Supplementary note: stepwise edits to a nanobody directed at a PilT protein domain protein

The surface covered by the binder is largely helical. It is a greasy patch of leucine, valine, phenylalanine and tryptophan side chains, edged with acidic residues and a few arginines. It belongs to the PilT protein domain protein from Eubacteriales, and the sequence used may be one domain of that protein. The binder is a nanobody, a single antibody domain that reaches its target mainly through three loops, CDR1, CDR2 and CDR3. Structures and binding outcomes in this note were all computed; none was measured in a laboratory.

Target sequence: MRNKPRVVIDTNIFVKSWFDGDEVCNEILSLVDNNKIKLLFSQETIGELFYIVKKFSVKNMSSKRPRLRLLFLLSEVFYEADSVNTIDTECPKLNDKYDEMFLKCALEGNADYLITDDFKSGLHSVEGFRVKIVSSEDFMKIYKKIKCPVKDL

Starting binder sequence: DVQLVESGGGLVHPGGSLRLSCAASGRTSSIKSMGWFRQAPGKDREFVAAISWRIDSTYYADSVQGRFTISRDNDKNSVYLQMNSLKPEDTAVYYCAARLRLLLNLFRDNYDYWGRGTQVTVSS

Folding the sequences together gives this model.
């Protein structure tokens, strides 16, 4: 992929960046912020992320106003991302319905990558589709090889 | 890089008004939101107000809600803070800040660039 890779990002990548300080996950989120990769989401995956953000904000913040601000800031991120309607999307049956929502988004949205550190099925690709299912570390290795270096944070 | 320059601070009596301005220059097309913070002597810096650069969405600290209004002029790459009904506890150095990395910094109230600050003093 030579231009701007289209990506679906597993919720756990966001969590690792925000709460664990994972450097690889930080780099991936920085690429989204710097418009170097294009984030895709579906009605299901956006809902998952909003739920997690709200849940963590209630646990870690005592006031309503800062929590509302977080949800609004997240909506601005999704304003710039591409939405994908997966209501009628078919995908291979997986043991984990959680994994299916990310895969459906990737297939319907013609993603180049589905980035996840916790994909239970073991699939790396789906016949007839361009998406590659990769870990956060493997994604960054691939990205750096196509000579689109991430600026330092 | 982004440079931020505040202006409009000064001395005012309680109940008065001031309008702060912050002009952004440099790589301004990357700005996602801008905000105002303040720091009184001996206190931690605190959030005052923020505005989205694209959709006019605004947020205020509880202590200033209804008295302060944040606004922007994208043609001038500027953000403003209209401060009405000023109280002695509003006395502080006011800092303009710009956020370029919304997603990475969502839970880390970290702004990427900061101005030098402008003094606001509310005294009788």
């Amino acid at each position: 992929m030579r231009n701007k890779p289209r990506v679906v990002i597993d919720t756990n990548i966001f969590v690792k960046s925000w709460f664990d300080g994972d450097e690889v996950c930080n780099e991936i989120l920085s690429l989204v912020d710097n418009n170097k990769i294009k984030l895709l989401f579906s009605q299901e995956t956006i809902g998952e992320l909003f739920y997690i953000v709200k849940k963590f904000s209630v646990k870690n913040m005592s006031s309503k106003r800062p929590r509302l601000r977080l949800l609004f800031l997240l909506s601005e991120v999704f304003y710039e991302a591409d939405s994908v309607n997966t209501i009628d999307t078919e995908c291979p049956k997986l043991n984990d319905k959680y994994d299916e929502m990310f895969l459906k988004c990737a297939l319907e949205g013609n993603a180049d990558y589905l980035i996840t550190d916790d994909f239970k099925s073991g699939l790396h690709s789906v016949e007839g589709f361009r998406v590659k299912i990769v870990s956060s570390e493997d994604f960054m290795k691939i990205y750096k090889k196509i000579k689109c270096p991430v600026k330092d944070l | 890089d982004v440079q931020l320059v505040e202006s409009g601070g000064g001395l005012v009596h309680p109940g008065g008004s001031l309008r702060l301005s912050c002009a952004a220059s440099g790589r301004t097309s990357s700005i996602k939101s801008m905000g105002w913070f303040r720091q009184a002597p001996g206190k931690d810096r605190e959030f005052v107000a923020a505005i989205s650069w694209r959709i006019d969405s605004t947020y205020y600290a509880d202590s200033v809600q209804g008295r302060f209004t944040i606004s922007r002029d994208n043609d001038k790459n500027s953000v403003y803070l209209q401060m009405n009904s000023l109280k002695p506890e509003d006395t502080a150095v006011y800092y303009c800040a710009a956020r370029l990395r919304l997603l990475l910094n969502l839970f880390r109230d970290n702004y990427d660039y900061w101005g030098r600050g402008t003094q606001v003093t509310v005294s009788s």

Residues are numbered sequentially along each chain, not by an antibody scheme. On the target, the helical part of the site includes Phe14, Trp18, Leu29, Asp33, Arg69, Phe72, Leu73, Glu76 and Glu80, while Arg65 lies in a loop. The model could not place the starting binder on the target with any confidence, so its contacts were unknown. Each step below was compared with the incumbent, the best design up to that point.

The opening step made two edits in CDR3 of the starting binder: phenylalanine in place of Leu103 and alanine in place of Leu106. With both made, binding to the target was predicted to be poorer, and the incumbent stayed. Neither design had a trustworthy pose, so no contact explained the result. One edit added bulk and the other removed it, and their effects could not be separated.

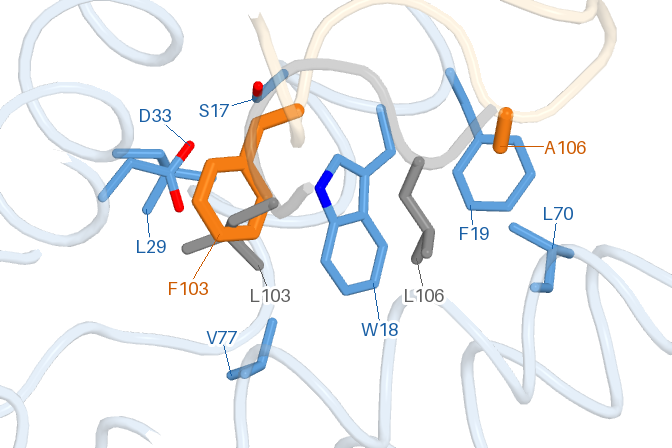
Close-up of phenylalanine in place of Leu103 and alanine in place of Leu106, with target residues Trp18, Phe19, Leu29, Asp33 and Leu70 among those drawn; the old side chains are gray, the new ones orange and the target's residues blue. Only one of the repeated predictions is pictured each time, with dashes for its possible hydrogen bonds; a bond that most other predictions lack is treated as absent in the text.

The next step placed serine in place of Leu103, as a single edit. The edited binder was modelled as holding the target more loosely than the incumbent, which was kept. Again neither design was placed reliably. The edit exchanged a greasy side chain for a small polar one, and the loss of greasy surface may have been the cause.

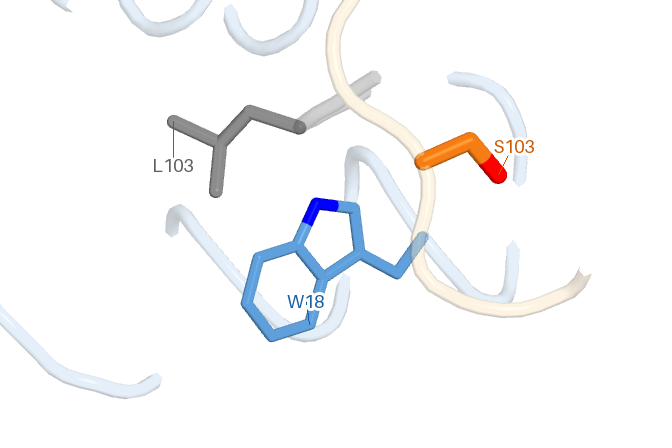
Close-up of serine in place of Leu103, with the old binder laid onto the new pose and target residue Trp18 drawn.

Attention then moved one residue along CDR3, with serine in place of Leu104. With this edit installed, the design was expected to prove an equivalent binder, and the incumbent was retained. The model did place this variant. The backbone of Ser104 hydrogen-bonded to target Asn26 and Asp33, while its side chain hydrogen-bonded to Asp33 and lay against Leu29 and Ser30. Leu104 had no reliable pose for comparison. A polar side chain was plausibly tolerated because polar partners were within reach.

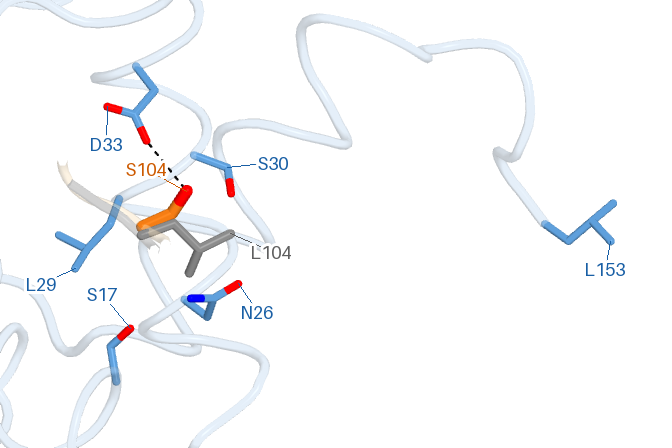
Close-up of serine in place of Leu104, with target residues Asn26, Leu29, Ser30 and Asp33 among those drawn.

In CDR1, the following step put asparagine in place of Ser33. With that edit, binding to the target was predicted to be better, and the variant became the incumbent. Ser33 had no dependable contacts on record, and Asn33 only grazed target Leu73 and Glu76. Asparagine is larger than serine and still polar, which may suit a spot beside an acidic residue, but such light contact did not fully account for the gain.

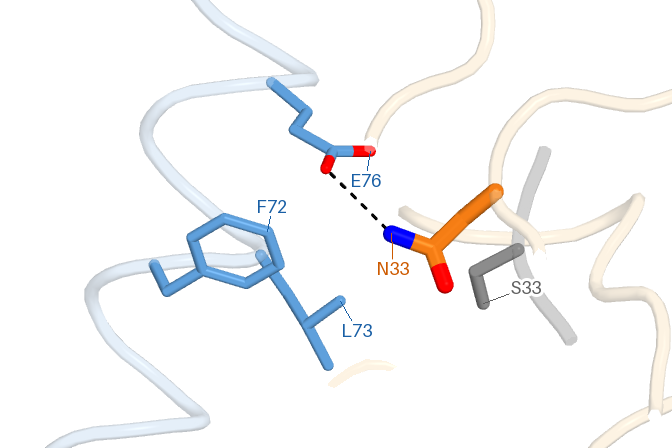
Close-up of asparagine in place of Ser33, with target residues Phe72, Leu73 and Glu76 drawn.

Two edits were then combined: alanine in place of Asn33 in CDR1, and asparagine in place of Asp109 in CDR3. The pair was modelled as binding the target far more loosely, and the incumbent stood. In the incumbent, Asn33 made its light contact with Leu73 and Glu76, and Asp109 formed a salt bridge with target Arg69. The variant had no confident placement. Asparagine carries no charge and could not have kept that salt bridge, a likely contributor, although the step did not separate it from the change at position 33.

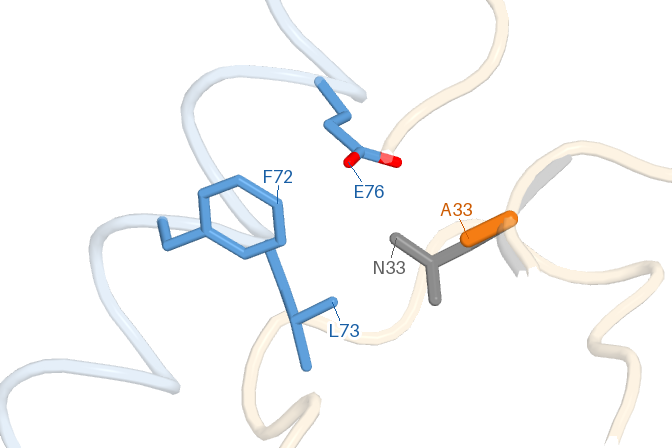
Close-up of alanine in place of Asn33, with the variant laid onto the earlier design's pose and target residues Phe72, Leu73 and Glu76 drawn.

The next edit fell in CDR2, with phenylalanine in place of Tyr59. With it installed, the design was expected to prove a superior binder, and it became the incumbent. Tyr59 had used its side chain to hydrogen-bond to the backbone of target Arg65 while resting on Arg69 and Phe72. Phe59 gave up that bond but lay against Arg65, Leu68, Arg69 and Phe72. Nearby, the backbone of binder Tyr60 and the side chain of binder Gln65 gained hydrogen bonds to Arg65. The wider greasy contact probably outweighed the lost hydroxyl.

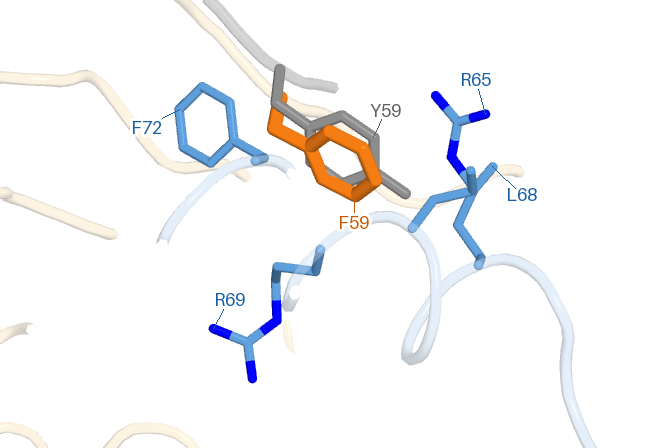
Close-up of phenylalanine in place of Tyr59, with target residues Arg65, Leu68, Arg69 and Phe72 drawn.

Position 59 was edited again, with valine in place of Phe59, alongside leucine in place of Phe107 in CDR3. With both edits, binding to the target was predicted to be better, and both were carried forward. Val59 kept its contacts with Leu68, Arg69 and Phe72 but left Arg65, where the hydrogen bonds from Tyr60 and Gln65 also disappeared. Leu107 held on to Trp18, Phe19, Phe56 and Leu70 but lost Val53 and Ser57, and binder Leu106 also left Val53. In exchange, binder Asn33, Ala50 and Ser52 all came to rest on Phe72. The smaller valine may have made room for them, though the step could not say which edit mattered.

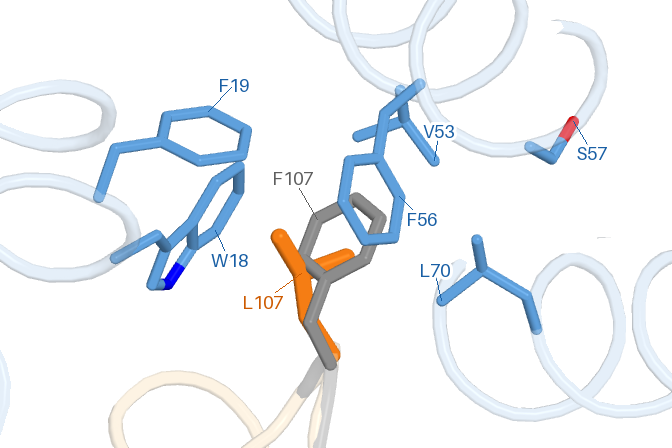
Close-up of leucine in place of Phe107, with target residues Trp18, Phe19, Val53, Phe56, Ser57 and Leu70 drawn.

A single CDR3 edit followed: isoleucine in place of Leu106. The edited binder was modelled as holding the target just as the incumbent did, and the incumbent was kept. Leu106 had nestled among target Trp18, Leu70, Leu73 and Leu74, and Ile106 retained all of these but Leu70. The two side chains are equally greasy and of equal size, which probably explains the tie.

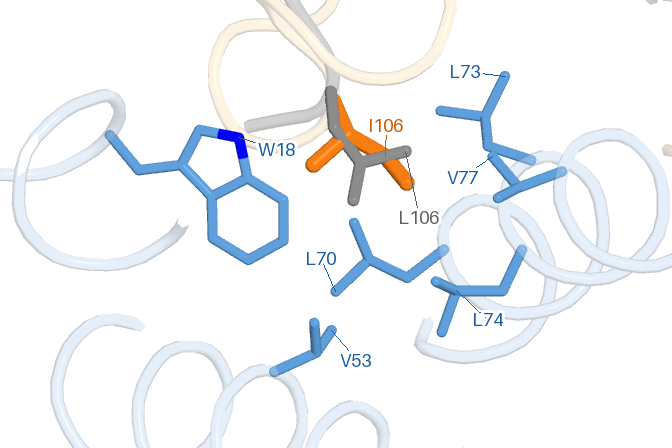
Close-up of isoleucine in place of Leu106, with target residues Trp18, Leu70, Leu73 and Leu74 among those drawn.

At the start of CDR3, lysine was then tried in place of Arg99. With lysine installed, the design was expected to prove an inferior binder, and the incumbent stayed. Both side chains are positively charged, and both lay against target Leu73. Elsewhere, binder Val59 lost Leu68, while the backbone of Tyr60 regained its hydrogen bond to Arg65 and Leu102 reached Leu73. These shifts were mixed and did not clearly explain the decline.

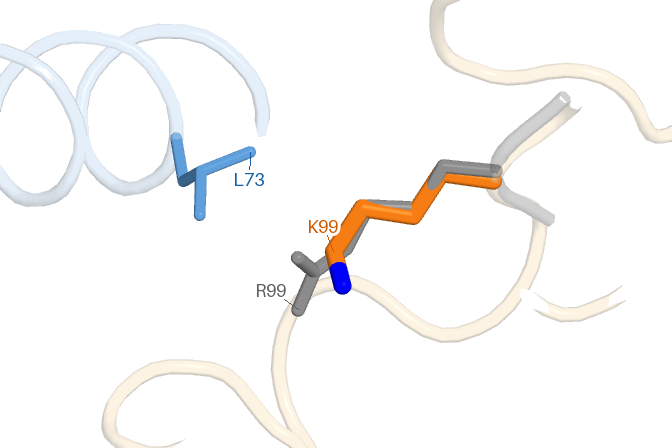
Close-up of lysine in place of Arg99, with target residue Leu73 drawn.

Two CDR3 edits came next: arginine in place of Leu103 and methionine in place of Leu106. With both in place, binding to the target was predicted to be much poorer, and neither was kept. In the incumbent, Leu103 sat among target Phe14, Leu29, Val32 and Val77, with its backbone hydrogen-bonded to Trp18 and Asp33, and Leu106 covered Trp18, Leu70, Leu73 and Leu74. The variant lost its reliable pose. A charged side chain is poorly suited to the greasy surroundings of position 103, a probable cause, though the share due to methionine was unknown.

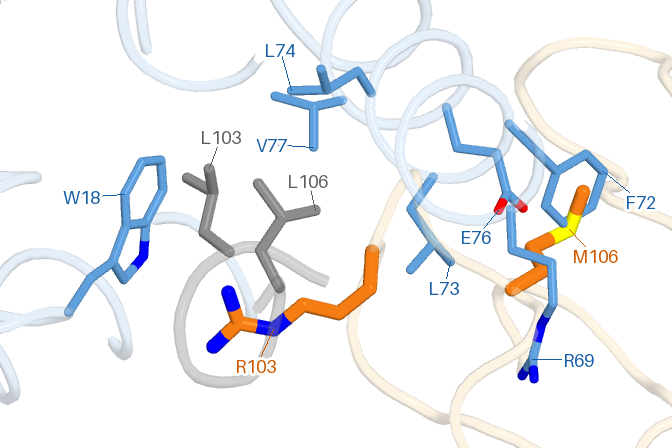
Close-up of arginine in place of Leu103 and methionine in place of Leu106, with the variant laid onto the earlier design's pose and target residues Trp18, Leu73, Leu74 and Val77 among those drawn.

A far milder edit at the same position put isoleucine in place of Leu103, with nothing else changed. The edited binder was modelled as holding the target far more loosely, and the incumbent remained. The contacts of Leu103 with Phe14, Leu29, Val32 and Val77, and its backbone bonds to Trp18 and Asp33, could no longer be placed with confidence. Isoleucine matches leucine in size and greasiness but branches differently, so this site appeared sensitive to shape.

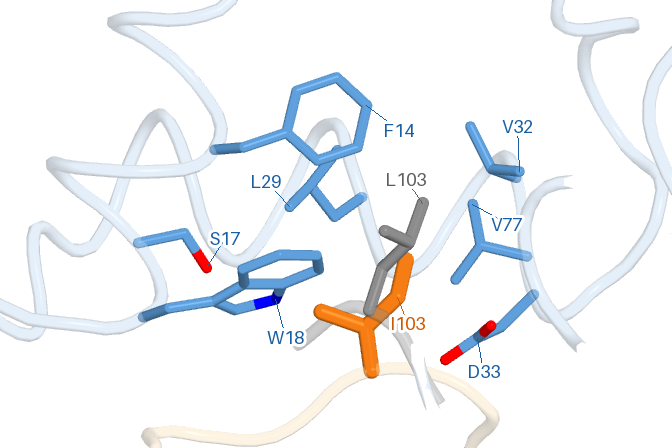
Close-up of isoleucine in place of Leu103, with target residues Phe14, Trp18, Leu29, Val32, Asp33 and Val77 among those drawn.

The next step joined glycine in place of Ser57 in CDR2 to isoleucine in place of Leu104 in CDR3. With the pair installed, the design was expected to prove a greatly inferior binder, and the incumbent was retained. Ile104 kept the contacts of Leu104, resting on target Asn26 with a backbone hydrogen bond to Asp33. Ser57 had lain against Phe72, which Gly57 only brushed, and binder Asn33 and Ala50 lost Phe72 as well. The weakened cover over Phe72 may have been responsible, but the edits were not tested apart.

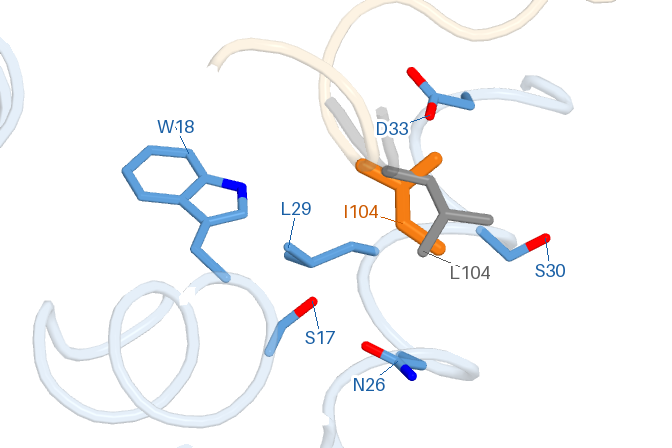
Close-up of isoleucine in place of Leu104, with target residues Asn26, Leu29, Ser30 and Asp33 among those drawn.

Tyrosine in place of Ser52 in CDR2 was then paired with aspartate in place of Leu103 in CDR3. With these edits, binding to the target was predicted to be much poorer, and the incumbent stood. Ser52 had touched target Phe72 and Glu76 and hydrogen-bonded to Glu76, while Leu103 had occupied its usual greasy site. No contact of either replacement could be placed reliably. A negative charge among greasy side chains was a plausible cause, although the bulk of tyrosine could also have contributed.

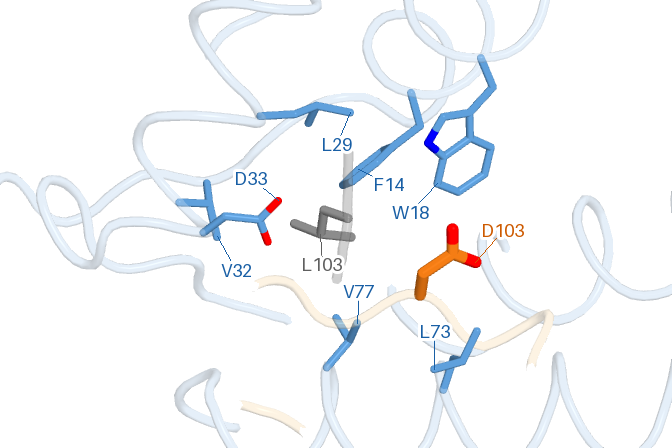
Close-up of aspartate in place of Leu103, with the variant laid onto the earlier design's pose and target residues Phe14, Leu29, Val32, Asp33 and Val77 among those drawn.

The following step paired arginine in place of Lys32 in CDR1 with phenylalanine in place of Leu107 in CDR3. The double variant was modelled as binding the target more tightly, and it became the incumbent. Lys32 had formed a salt bridge with target Glu80 and a side-chain hydrogen bond to the backbone of Asp33. Arg32 kept both, added a hydrogen bond to Asn35 and lay against Asp33. Phe107 regained Val53 and Ser57, kept Trp18, Phe19 and Leu70, and lost Phe56. Arginine's greater capacity for hydrogen bonding may have helped, but the gain could not be divided between the edits.

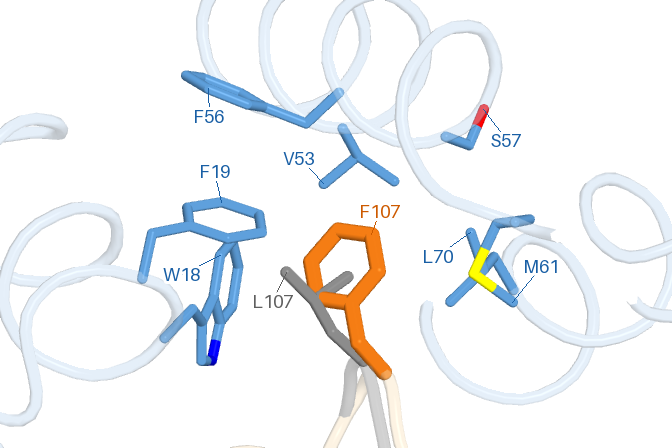
Close-up of phenylalanine in place of Leu107, with target residues Trp18, Phe19, Val53, Phe56, Ser57 and Leu70 among those drawn.

Glutamine in place of Ile51 in CDR2 was next combined with tyrosine in place of Leu103 in CDR3. With both installed, the design was expected to prove a far inferior binder, and the incumbent was kept. Ile51 had only skimmed target Phe72, whereas Leu103 had made its full set of greasy and backbone contacts. The variant had no dependable pose. Tyrosine's larger, partly polar ring probably fitted the leucine site badly, though the glutamine was not ruled out as a cause.

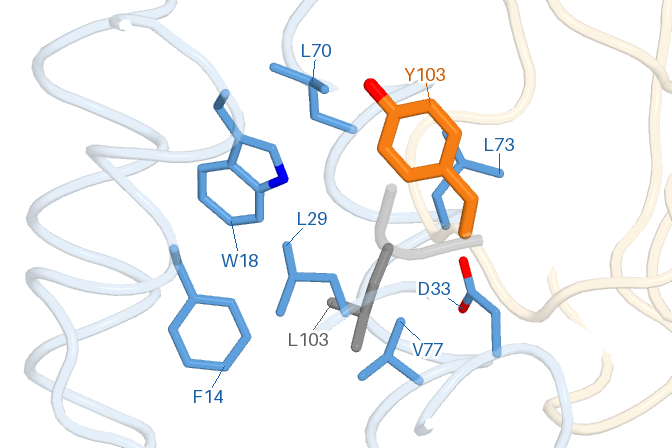
Close-up of tyrosine in place of Leu103, with the variant laid onto the earlier design's pose and target residues Phe14, Trp18, Leu29, Asp33 and Val77 among those drawn.

The best design overall was therefore the one carrying Arg32 and Phe107 together. It differed from the starting binder by arginine in place of Lys32, asparagine in place of Ser33 and valine in place of Tyr59; position 107 had returned to its original phenylalanine. It was predicted to bind far better than the starting binder, and its modelled interface was a confident one.

Best binder sequence: DVQLVESGGGLVHPGGSLRLSCAASGRTSSIRNMGWFRQAPGKDREFVAAISWRIDSTVYADSVQGRFTISRDNDKNSVYLQMNSLKPEDTAVYYCAARLRLLLNLFRDNYDYWGRGTQVTVSS

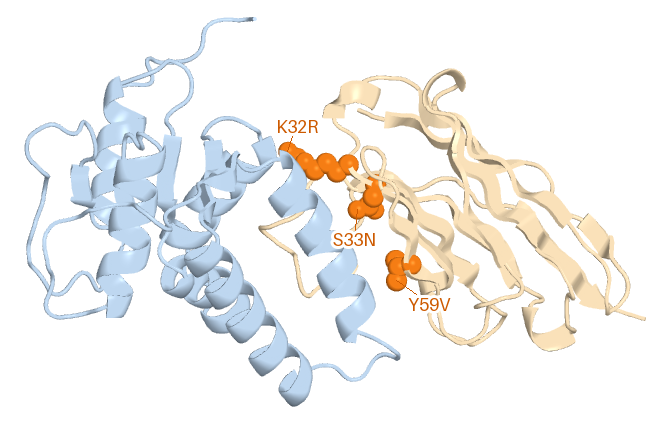
The whole final complex, with the target in pale blue, the binder in pale orange and the side chains that differ from the start shown as orange spheres.

Taken together, the predictions favored a binder that buries a greasy CDR3 in this surface and ties down its charged edges. Leucine at position 103 was the clearest requirement. Every replacement tried there was predicted to be worse, including serine and isoleucine as single edits, so polar, charged, ring-bearing and even differently branched side chains are best avoided. Position 106 favored a greasy side chain of leucine's size, with isoleucine an equal. Position 107 accepted phenylalanine or leucine, each within a pair that improved the prediction. Position 104 was more forgiving: serine matched leucine in the starting binder, and isoleucine was tested only alongside glycine at position 57.

Around target Phe72 and Glu76, the predictions favored asparagine at position 33 over serine, and small residues at positions 50, 52 and 57, although the edits at 52 and 57 were each tested only with another. At position 59, phenylalanine improved on tyrosine, and valine served well alongside a second edit, so a greasy side chain without a hydroxyl appeared suitable. At the edges, a positive charge at position 32 met Glu80, with arginine favored over lysine only as part of a pair. Arg54 also paired with Glu80, Asp62 with target Arg65, and Asp109 with target Arg69. Keeping Asp109 seems prudent, though its loss was tested only together with that of Asn33. Arginine was preferred to lysine at position 99, for reasons the contacts did not reveal.